The target is an iron-sulfur cluster biosynthesis family protein from Virgibacillus, possibly just one domain of it: MKLAITESALERLQAVGANRYANLLLWYDIEGCGCGVNGVNRILFTNDMKDTYKKVDNNSDFCVWVPEQQMIFFAEEMTLERRGGLLRLKSASEMLNAFISPQSLLDFPEQIKS
The binder is a 76-residue minibinder, and its starting sequence is: SAVEAMFVRMIRAANKTELGKVMMEVADPREKRLSPEEKLRLARLMLEHIEEQGFPAKHRKAAEKLRKIWEEKAAQ

Predicted structure:
């Protein structure tokens, strides 16, 4: 599994979390507050590591991870790019998340703790 | 097994959110109550359920990857 991070996306990641976090977690968030019918592909800064996290190859100094049980909701090759004030996660065949706010990178779901 | 039968019932009754949760359980390497062959059968049932219910392409793509994982492991 591979994540290509564009230069503009990397600048945004560094602005949000470079001094506090070395790790990014790809997370499929299925626990909506009654809002979502489908899960949401997210990217999170984290200091908490679990044995089920698998390394994702990438072109940055960040370590990127994904829970092994969630890999099926991501693609083998993905791109993270910047679009205006938002980040965008996509693969060759689909847009995984078109609207990733910088604030959401620091919004830790309770499901990670279980 | 009894565990597989429980999962079969959960899959057949699942909405989109519930099915995603069951997919993560079957994909979890720490789930040891199911054999690779049982997990493969469950992945195939998920694909049938997705087709019958008309769930989004994201569900089908995930279930296809799950089937491929357990096809490979069951062949070992």
């Amino acid at each position: 599994m591979k994540l290509a991070i564009t230069e503009s996306a990397l600048e945004r990641l560094q602005a949000v979390g470079a001094n506090r976090y070395a790790n990014l977690l790809l997370w499929y968030d299925i626990e909506g507050c009654g809002c979502g019918v489908n899960g949401v592909n997210r990217i999170l800064f984290t200091n908490d590591m679990k044995d089920t996290y698998k390394k994702v190859d990438n072109n940055s100094d960040f370590c990127v991870w994904v829970p092994e049980q969630q890999m099926i909701f991501f693609a083998e090759e993905m791109t993270l790019e910047r679009r205006g004030g938002l980040l965008r996660l996509k693969s060759a065949s689909e847009m995984l998340n078109a609207f990733i706010s910088p604030q959401s990178l620091l919004d830790f779901p309770e499901q990670i703790k279980s | 097994s009894a565990v597989e039968a429980m999962f079969v019932r959960m899959i057949r009754a699942a909405n989109k959110t519930e099915l995603g949760k069951v997919m993560m359980e079957v994909a979890d390497p720490r789930e040891k109550r199911l054999s690779p062959e049982e997990k493969l059968r469950l992945a195939r049932l998920m694909l049938e359920h997705i087709e019958e219910q008309g769930f989004p392409a994201k569900h089908r793509k995930a279930a296809e990857k799950l089937r491929k994982i357990w096809e490979e492991k069951a062949a070992q």

The target's site mixes greasy and charged ground. Ile72 and Phe73, on a helix, form a nonpolar patch with Tyr28 and Ile30 nearby. Around it lie the acidic residues Glu31, Glu68 and Glu94, and a loop running through Gly36, Val37 and Asn38.

The binder meets this surface mainly with its helices 2 and 4. From helix 2, Met23 and Met24 rest on the target's Phe73, while Lys21 forms a salt bridge with Glu31. From helix 4, Ala62 sits against Ile72 and Phe73, Lys61 pairs with Glu94, and Lys65 hydrogen-bonds to the backbone of Phe74. The loop after helix 2 adds Pro29 against Glu68 and Arg30 against Thr52.

Everything below, structures and outcomes alike, is computed; no experiment has checked any of it. Each candidate is compared with the parent, the best design so far.

What happens when three changes arrive together: Lys16 to Arg and Ala27 to Val on helix 2, and Lys65 to Pro on helix 4? The candidate is expected to hurt badly, so the starting design remains the parent. The model can no longer place this binder on the site with confidence, so there are no new contacts to compare. Proline does remove Lys65's hydrogen bond to the backbone of Phe74, which may contribute, but the three changes can't be separated.

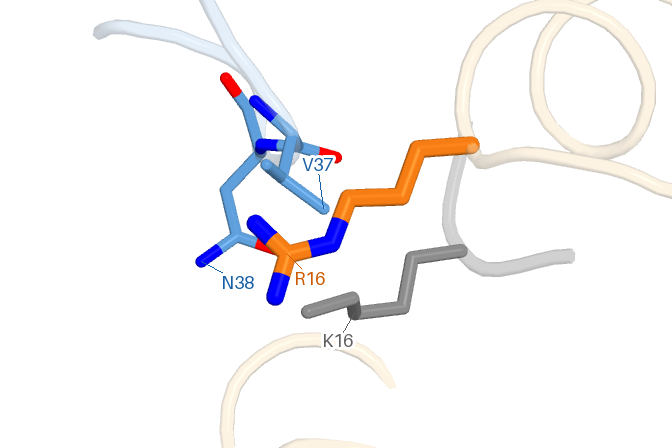
Lys16 to Arg, with the old side chain in gray, the new one in orange and target residues Val37 and Asn38 in blue; the variant is laid onto the earlier design's pose. In every panel, a dashed line is a polar contact in that particular model; some don't hold up in repeat predictions, and the text doesn't count them.

Glycine has no side chain, so what does Gly20 to Leu do in the middle of helix 2? The predicted effect is positive, and this candidate becomes the parent. Gly20 only grazes Ile30 and Phe73, whereas Leu20 reaches Tyr28, Asn38 and Phe73. Thr17 loses its contact with Ile30. The likely reason for the gain is that a nonpolar side chain now covers nonpolar target surface that glycine left open.

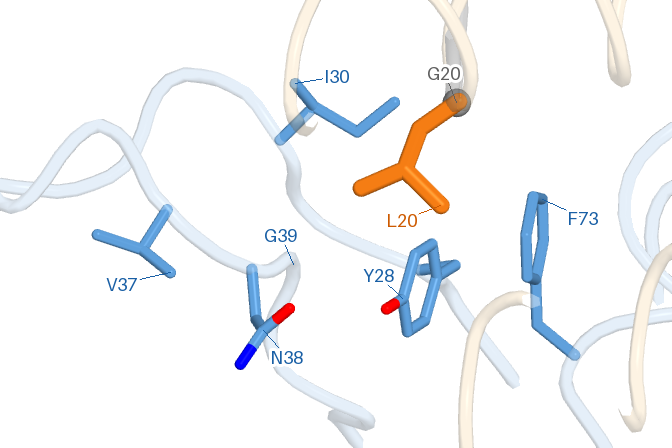
Gly20 to Leu, shown with target residues Tyr28, Ile30, Val37, Asn38, Gly39 and Phe73.

Would another greasy side chain do the same job, as in Leu20 to Met? This one is expected to hurt, and the parent keeps its leucine. Met20 still touches Tyr28 and Phe73, but trades Asn38 for Ile30. That is a modest swap, and the contacts alone don't explain the drop.

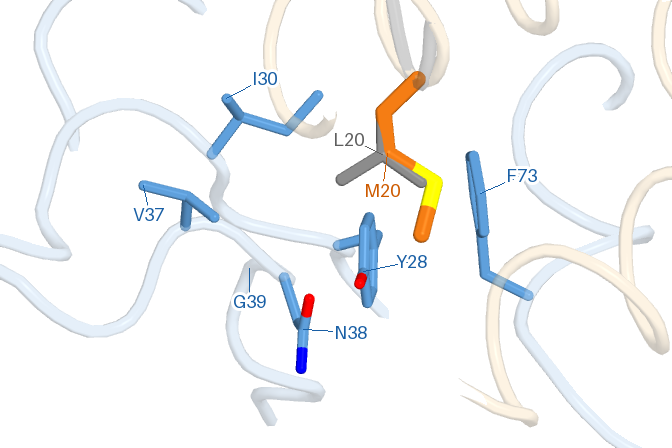
Leu20 to Met, shown with target residues Tyr28, Ile30, Val37, Asn38, Gly39 and Phe73.

Can a polar residue in a binder loop make use of the target's Asn38, through Pro56 to Asn? The predicted effect is close to nil, so the parent stays. Pro56 makes only slight contact with Asn38, and Asn56 forms a hydrogen bond with it. One possible reading is that the new bond merely replaces contacts both partners already have with water.

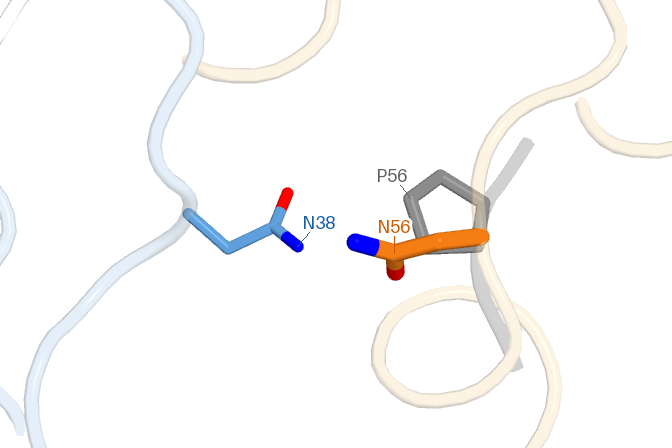
Pro56 to Asn, shown with target residue Asn38.

How does the same helix 2 position take a rigid residue, Leu20 to Pro? The candidate is expected to perform about as well as the parent, which is kept. Pro20 holds on to Phe73 but gives up Tyr28 and Asn38, while the binder's His59 picks up Asn38. Contact with Phe73 may therefore matter most here, though Met20 has it too and fares worse.

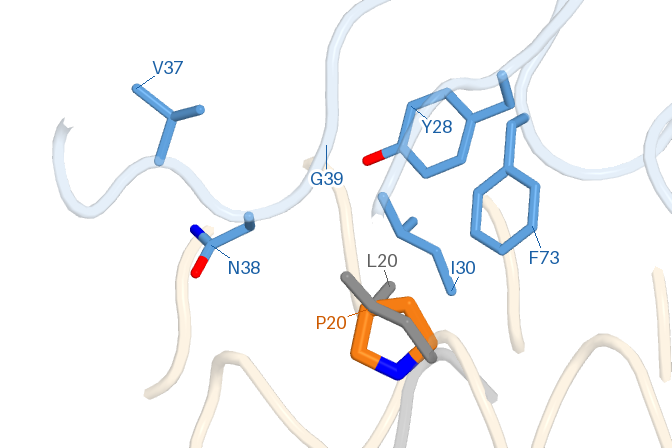
Leu20 to Pro, shown with target residues Tyr28, Ile30, Val37, Asn38, Gly39 and Phe73.

What if a charge goes where helix 4 meets the greasy patch, with Ala62 to Asp? A large negative effect is predicted, and the parent is unchanged. Asp62 keeps Phe73 but loses Ile72, and elsewhere the binder's Asp28 ends up near the target's Glu68, another negative charge. The probable cause is that a charged group pays heavily to be buried against nonpolar side chains.

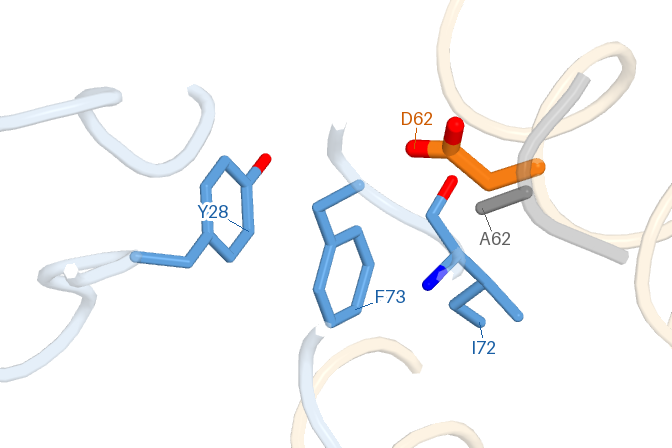
Ala62 to Asp, shown with target residues Tyr28, Ile72 and Phe73.

Back on helix 2, what does a long, positive side chain bring in Thr17 to Lys? It is expected to help, and the candidate becomes the new parent. In the previous parent, Thr17 hydrogen-bonds to the backbone of Gly36. Lys17 gives that up for a salt bridge with Glu31, and Met24 gains contact with Gln69. Opposite charges offer a plausible reason for the improvement.

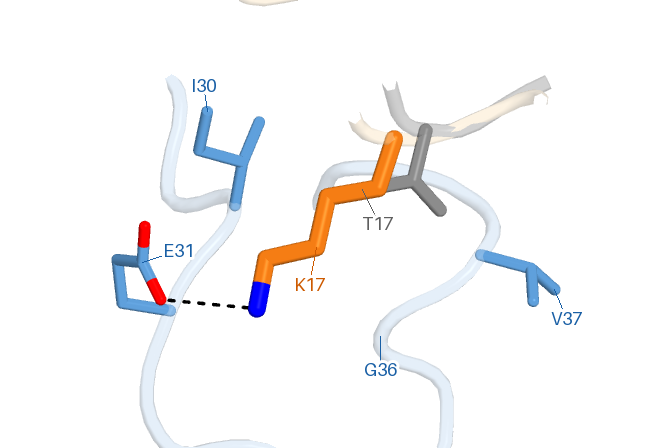
Thr17 to Lys, shown with target residues Ile30, Glu31, Gly36 and Val37.

How does the interface respond to Lys16 to Val and Met24 to Glu on helix 2, combined with Ile69 to Val on helix 4? The predicted effect is strongly negative, leaving the parent in place. Val16 still touches Val37, and Ile69 had little contact to lose. Met24, however, lies against Ile30, Gln69, Gln70 and Phe73, and Glu24 keeps only faint contact with the first two. Putting a charge on that greasy spot is a reasonable suspect, but this candidate doesn't isolate it.

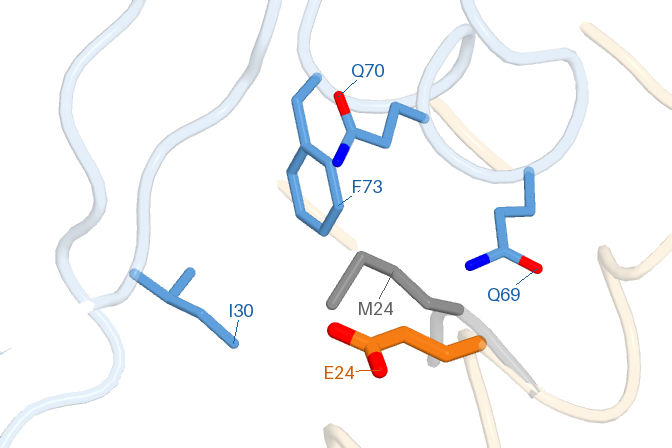
Met24 to Glu, shown with target residues Ile30, Gln69, Gln70 and Phe73.

What does proline do near the end of helix 2, in Ala27 to Pro? This candidate is expected to hurt severely, so alanine stays in the parent. The contact with Gln69 fades, and Met24 loses Gln69 as well, although Lys65 gains a hydrogen bond to the backbone of Ile72. These shifts look too small to account for the result. Proline may disturb the helix here, even though position 20 tolerates it.

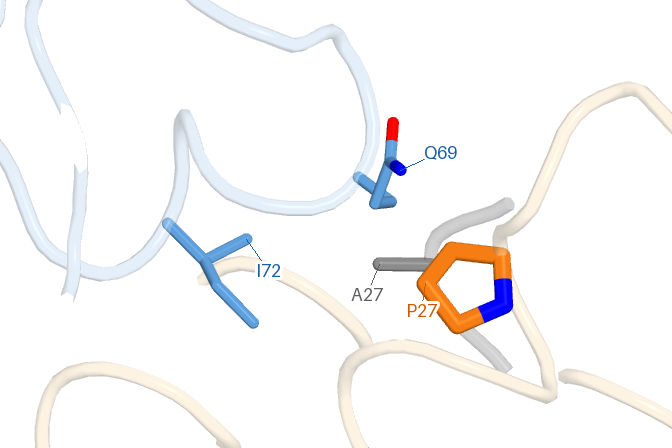
Ala27 to Pro, shown with target residues Gln69 and Ile72.

Does trimming a side chain on helix 1 matter, as in Ile11 to Val? Hardly any effect is predicted, and the parent holds. Neither residue has a steady contact with the target, and the two are similar in size and greasiness.

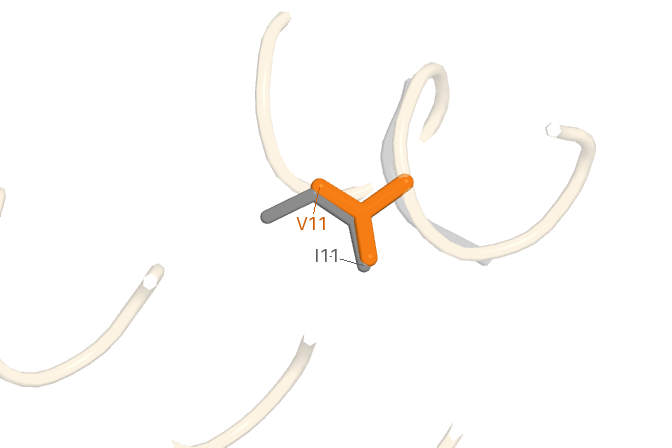
Ile11 to Val, with no target residue close enough to be drawn.

Can one positive charge stand in for another on helix 4, with Lys61 to Arg? The candidate is expected to be on a par with the parent, which is retained. Arg61 keeps the salt bridge with Glu94 and lies more closely against it. Lys17 also gains Ile30, while Met24 loses Gln69. The preserved charge pairing probably explains the even result.

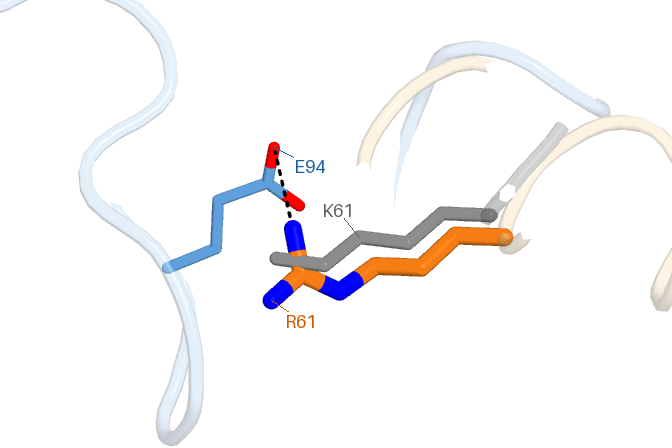
Lys61 to Arg, shown with target residue Glu94.

What if that same Lys61 to Arg comes with two loop changes, Asp28 to Asn and Pro29 to Leu? Here the prediction is a large loss, and the parent remains. The model gives no trustworthy placement on the target, so the new contacts can't be read. Since Lys61 to Arg is neutral alone, suspicion falls on the loop pair, where Pro29 normally rests on Glu68. Which of the two matters, or whether it takes the combination, is unknown.

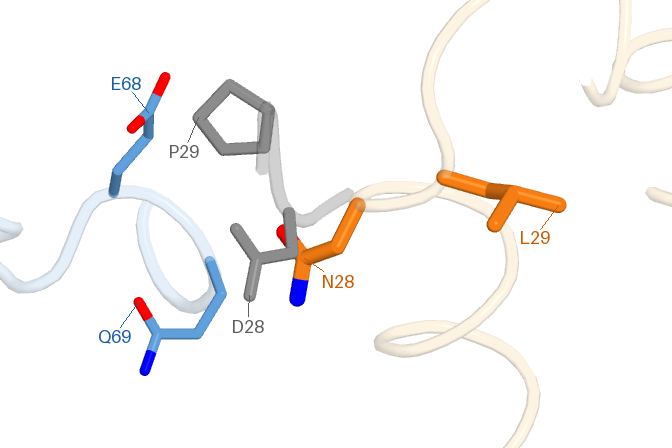
Asp28 to Asn and Pro29 to Leu, shown with target residues Glu68 and Gln69.

How much does a new charge on helix 1 count, in Met6 to Glu? It is expected to make no real difference, and the parent carries on. Position 6 has no steady contact with the target before or after the change, which fits the result.

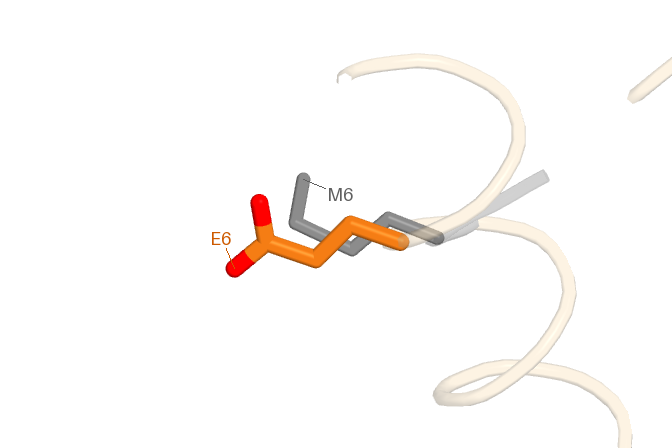
Met6 to Glu, with no target residue close enough to be drawn.

What becomes of the interface with Lys17 to Met, Arg30 to Ile and Ala62 to Ser together? The candidate is expected to hurt a great deal, and the parent survives. Met17 swaps its salt bridge with Glu31 for contacts with Ile30, Gly36, Val37 and Asn38. Ile30 of the binder has a weaker hold on Thr52 than Arg30 did. Ser62 keeps Ile72 and Phe73 and even adds a hydrogen bond to the backbone of Ile72. Leu20 loses Tyr28, but nothing here shows which change is to blame.

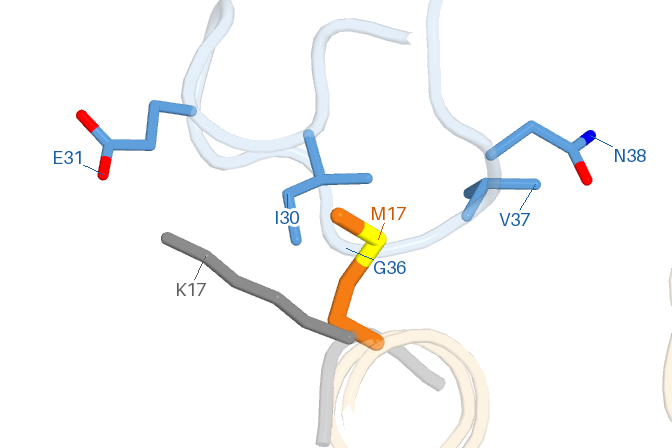
Lys17 to Met, shown with target residues Ile30, Glu31, Gly36, Val37 and Asn38.

Is the long side chain on helix 4 needed, or will a short one do, as in Lys65 to Thr? The predicted effect is negative, and lysine stays in the parent. Thr65 still touches Ile72 but loses the hydrogen bond to the backbone of Phe74. The shorter side chain probably can't replace that bond.

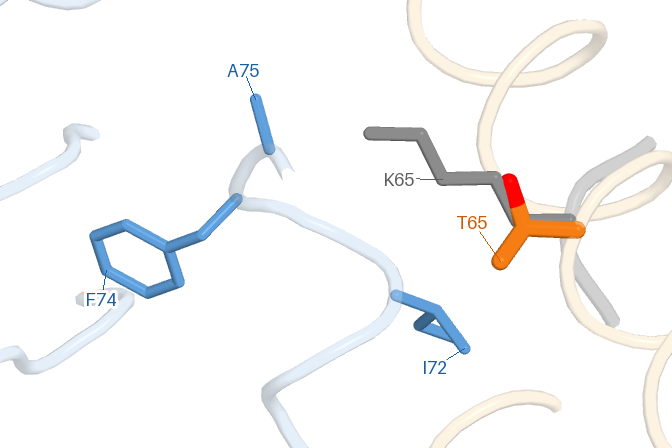
Lys65 to Thr, shown with target residues Ile72, Phe74 and Ala75.

Does position 17 depend on its charge, tested alone by Lys17 to Ile? The outcome is predicted to be roughly level, so the parent doesn't change. Ile17 loses the salt bridge with Glu31 but settles against Gly36, Val37 and Asn38. Nonpolar contact may make up for the missing charge pair.

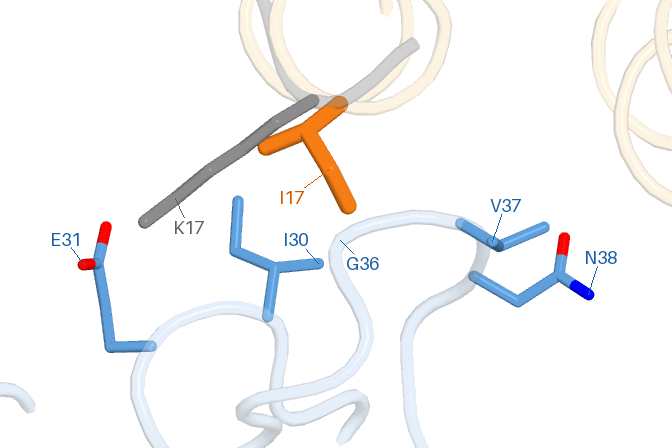
Lys17 to Ile, shown with target residues Ile30, Glu31, Gly36, Val37 and Asn38.

What do Met6 to Glu on helix 1 and Lys16 to Pro and Met24 to Ile on helix 2 do as a set? Together they are expected to help, and the candidate becomes the parent. Pro16 keeps the contact with Val37. Ile24 keeps Gln69 and Phe73 but drops Ile30 and Gln70. Lys17 leaves Glu31, now hydrogen-bonding to the backbone of Gly36 and lying against Gly36 and Val37. Met6 to Glu is neutral alone, so the gain more likely involves the other two, but the contacts don't clearly explain it.

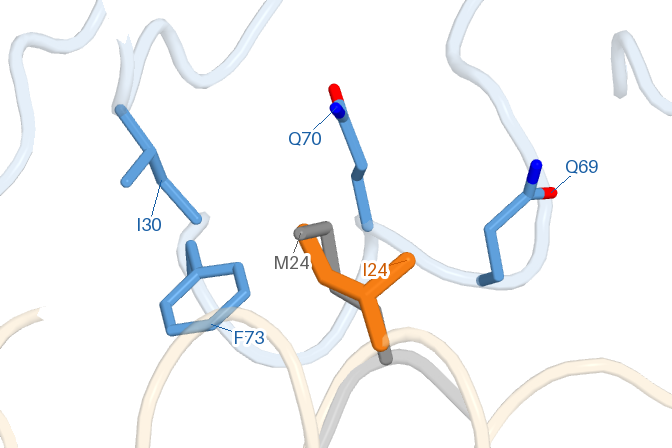
Met24 to Ile, shown with target residues Ile30, Gln69, Gln70 and Phe73.

Does Lys61 to Arg behave differently in this new parent? It is again expected to be neutral, and the parent keeps its lysine. Both side chains form the salt bridge with Glu94, so either positive charge seems to serve.

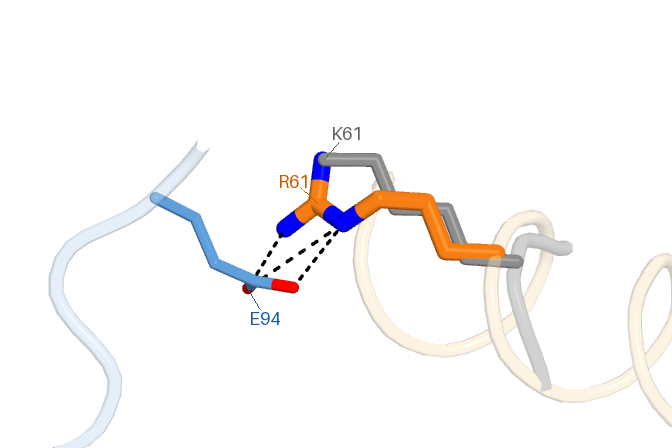
Lys61 to Arg in the later parent, shown with target residue Glu94.

The best design overall is therefore that parent, which carries Glu6, Pro16, Lys17, Leu20 and Ile24. It is predicted to be a large improvement on the start, with a confidently modelled interface: SAVEAEFVRMIRAANPKELLKVMIEVADPREKRLSPEEKLRLARLMLEHIEEQGFPAKHRKAAEKLRKIWEEKAAQ

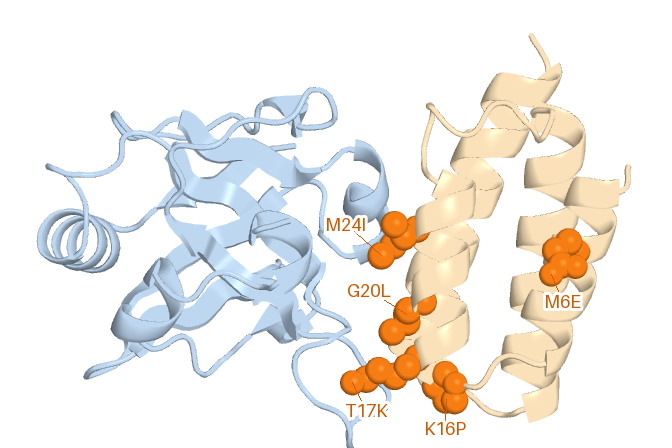
The whole final complex, with the target in pale blue, the binder in pale orange and the side chains that differ from the start as orange spheres.

So what does this target want from a binder? The predictions favor a nonpolar core facing Ile72 and Phe73. At position 20, leucine is preferred to glycine and methionine, with proline about equal to leucine. Position 62 suits a small residue such as alanine, and aspartate there is predicted to be very costly. Position 24 seems to want a greasy side chain: isoleucine appears in the best design and glutamate in a poor one, though both came with other changes.

Around that core, the predictions favor positive charge and hydrogen bonding. Position 61 needs a lysine or arginine for Glu94. Position 65 wants a lysine that can reach the backbone of Phe74. Position 17 is more flexible: lysine improves on threonine, but isoleucine does about as well as lysine. Position 16 needs only to keep touching Val37, and the proline there is untested by itself.

The predictions advise against proline at position 27, and call for caution with Asp28 and Pro29, whose joint replacement goes badly. Positions 6 and 11, away from the target, appear free to vary, at least for the changes tried here.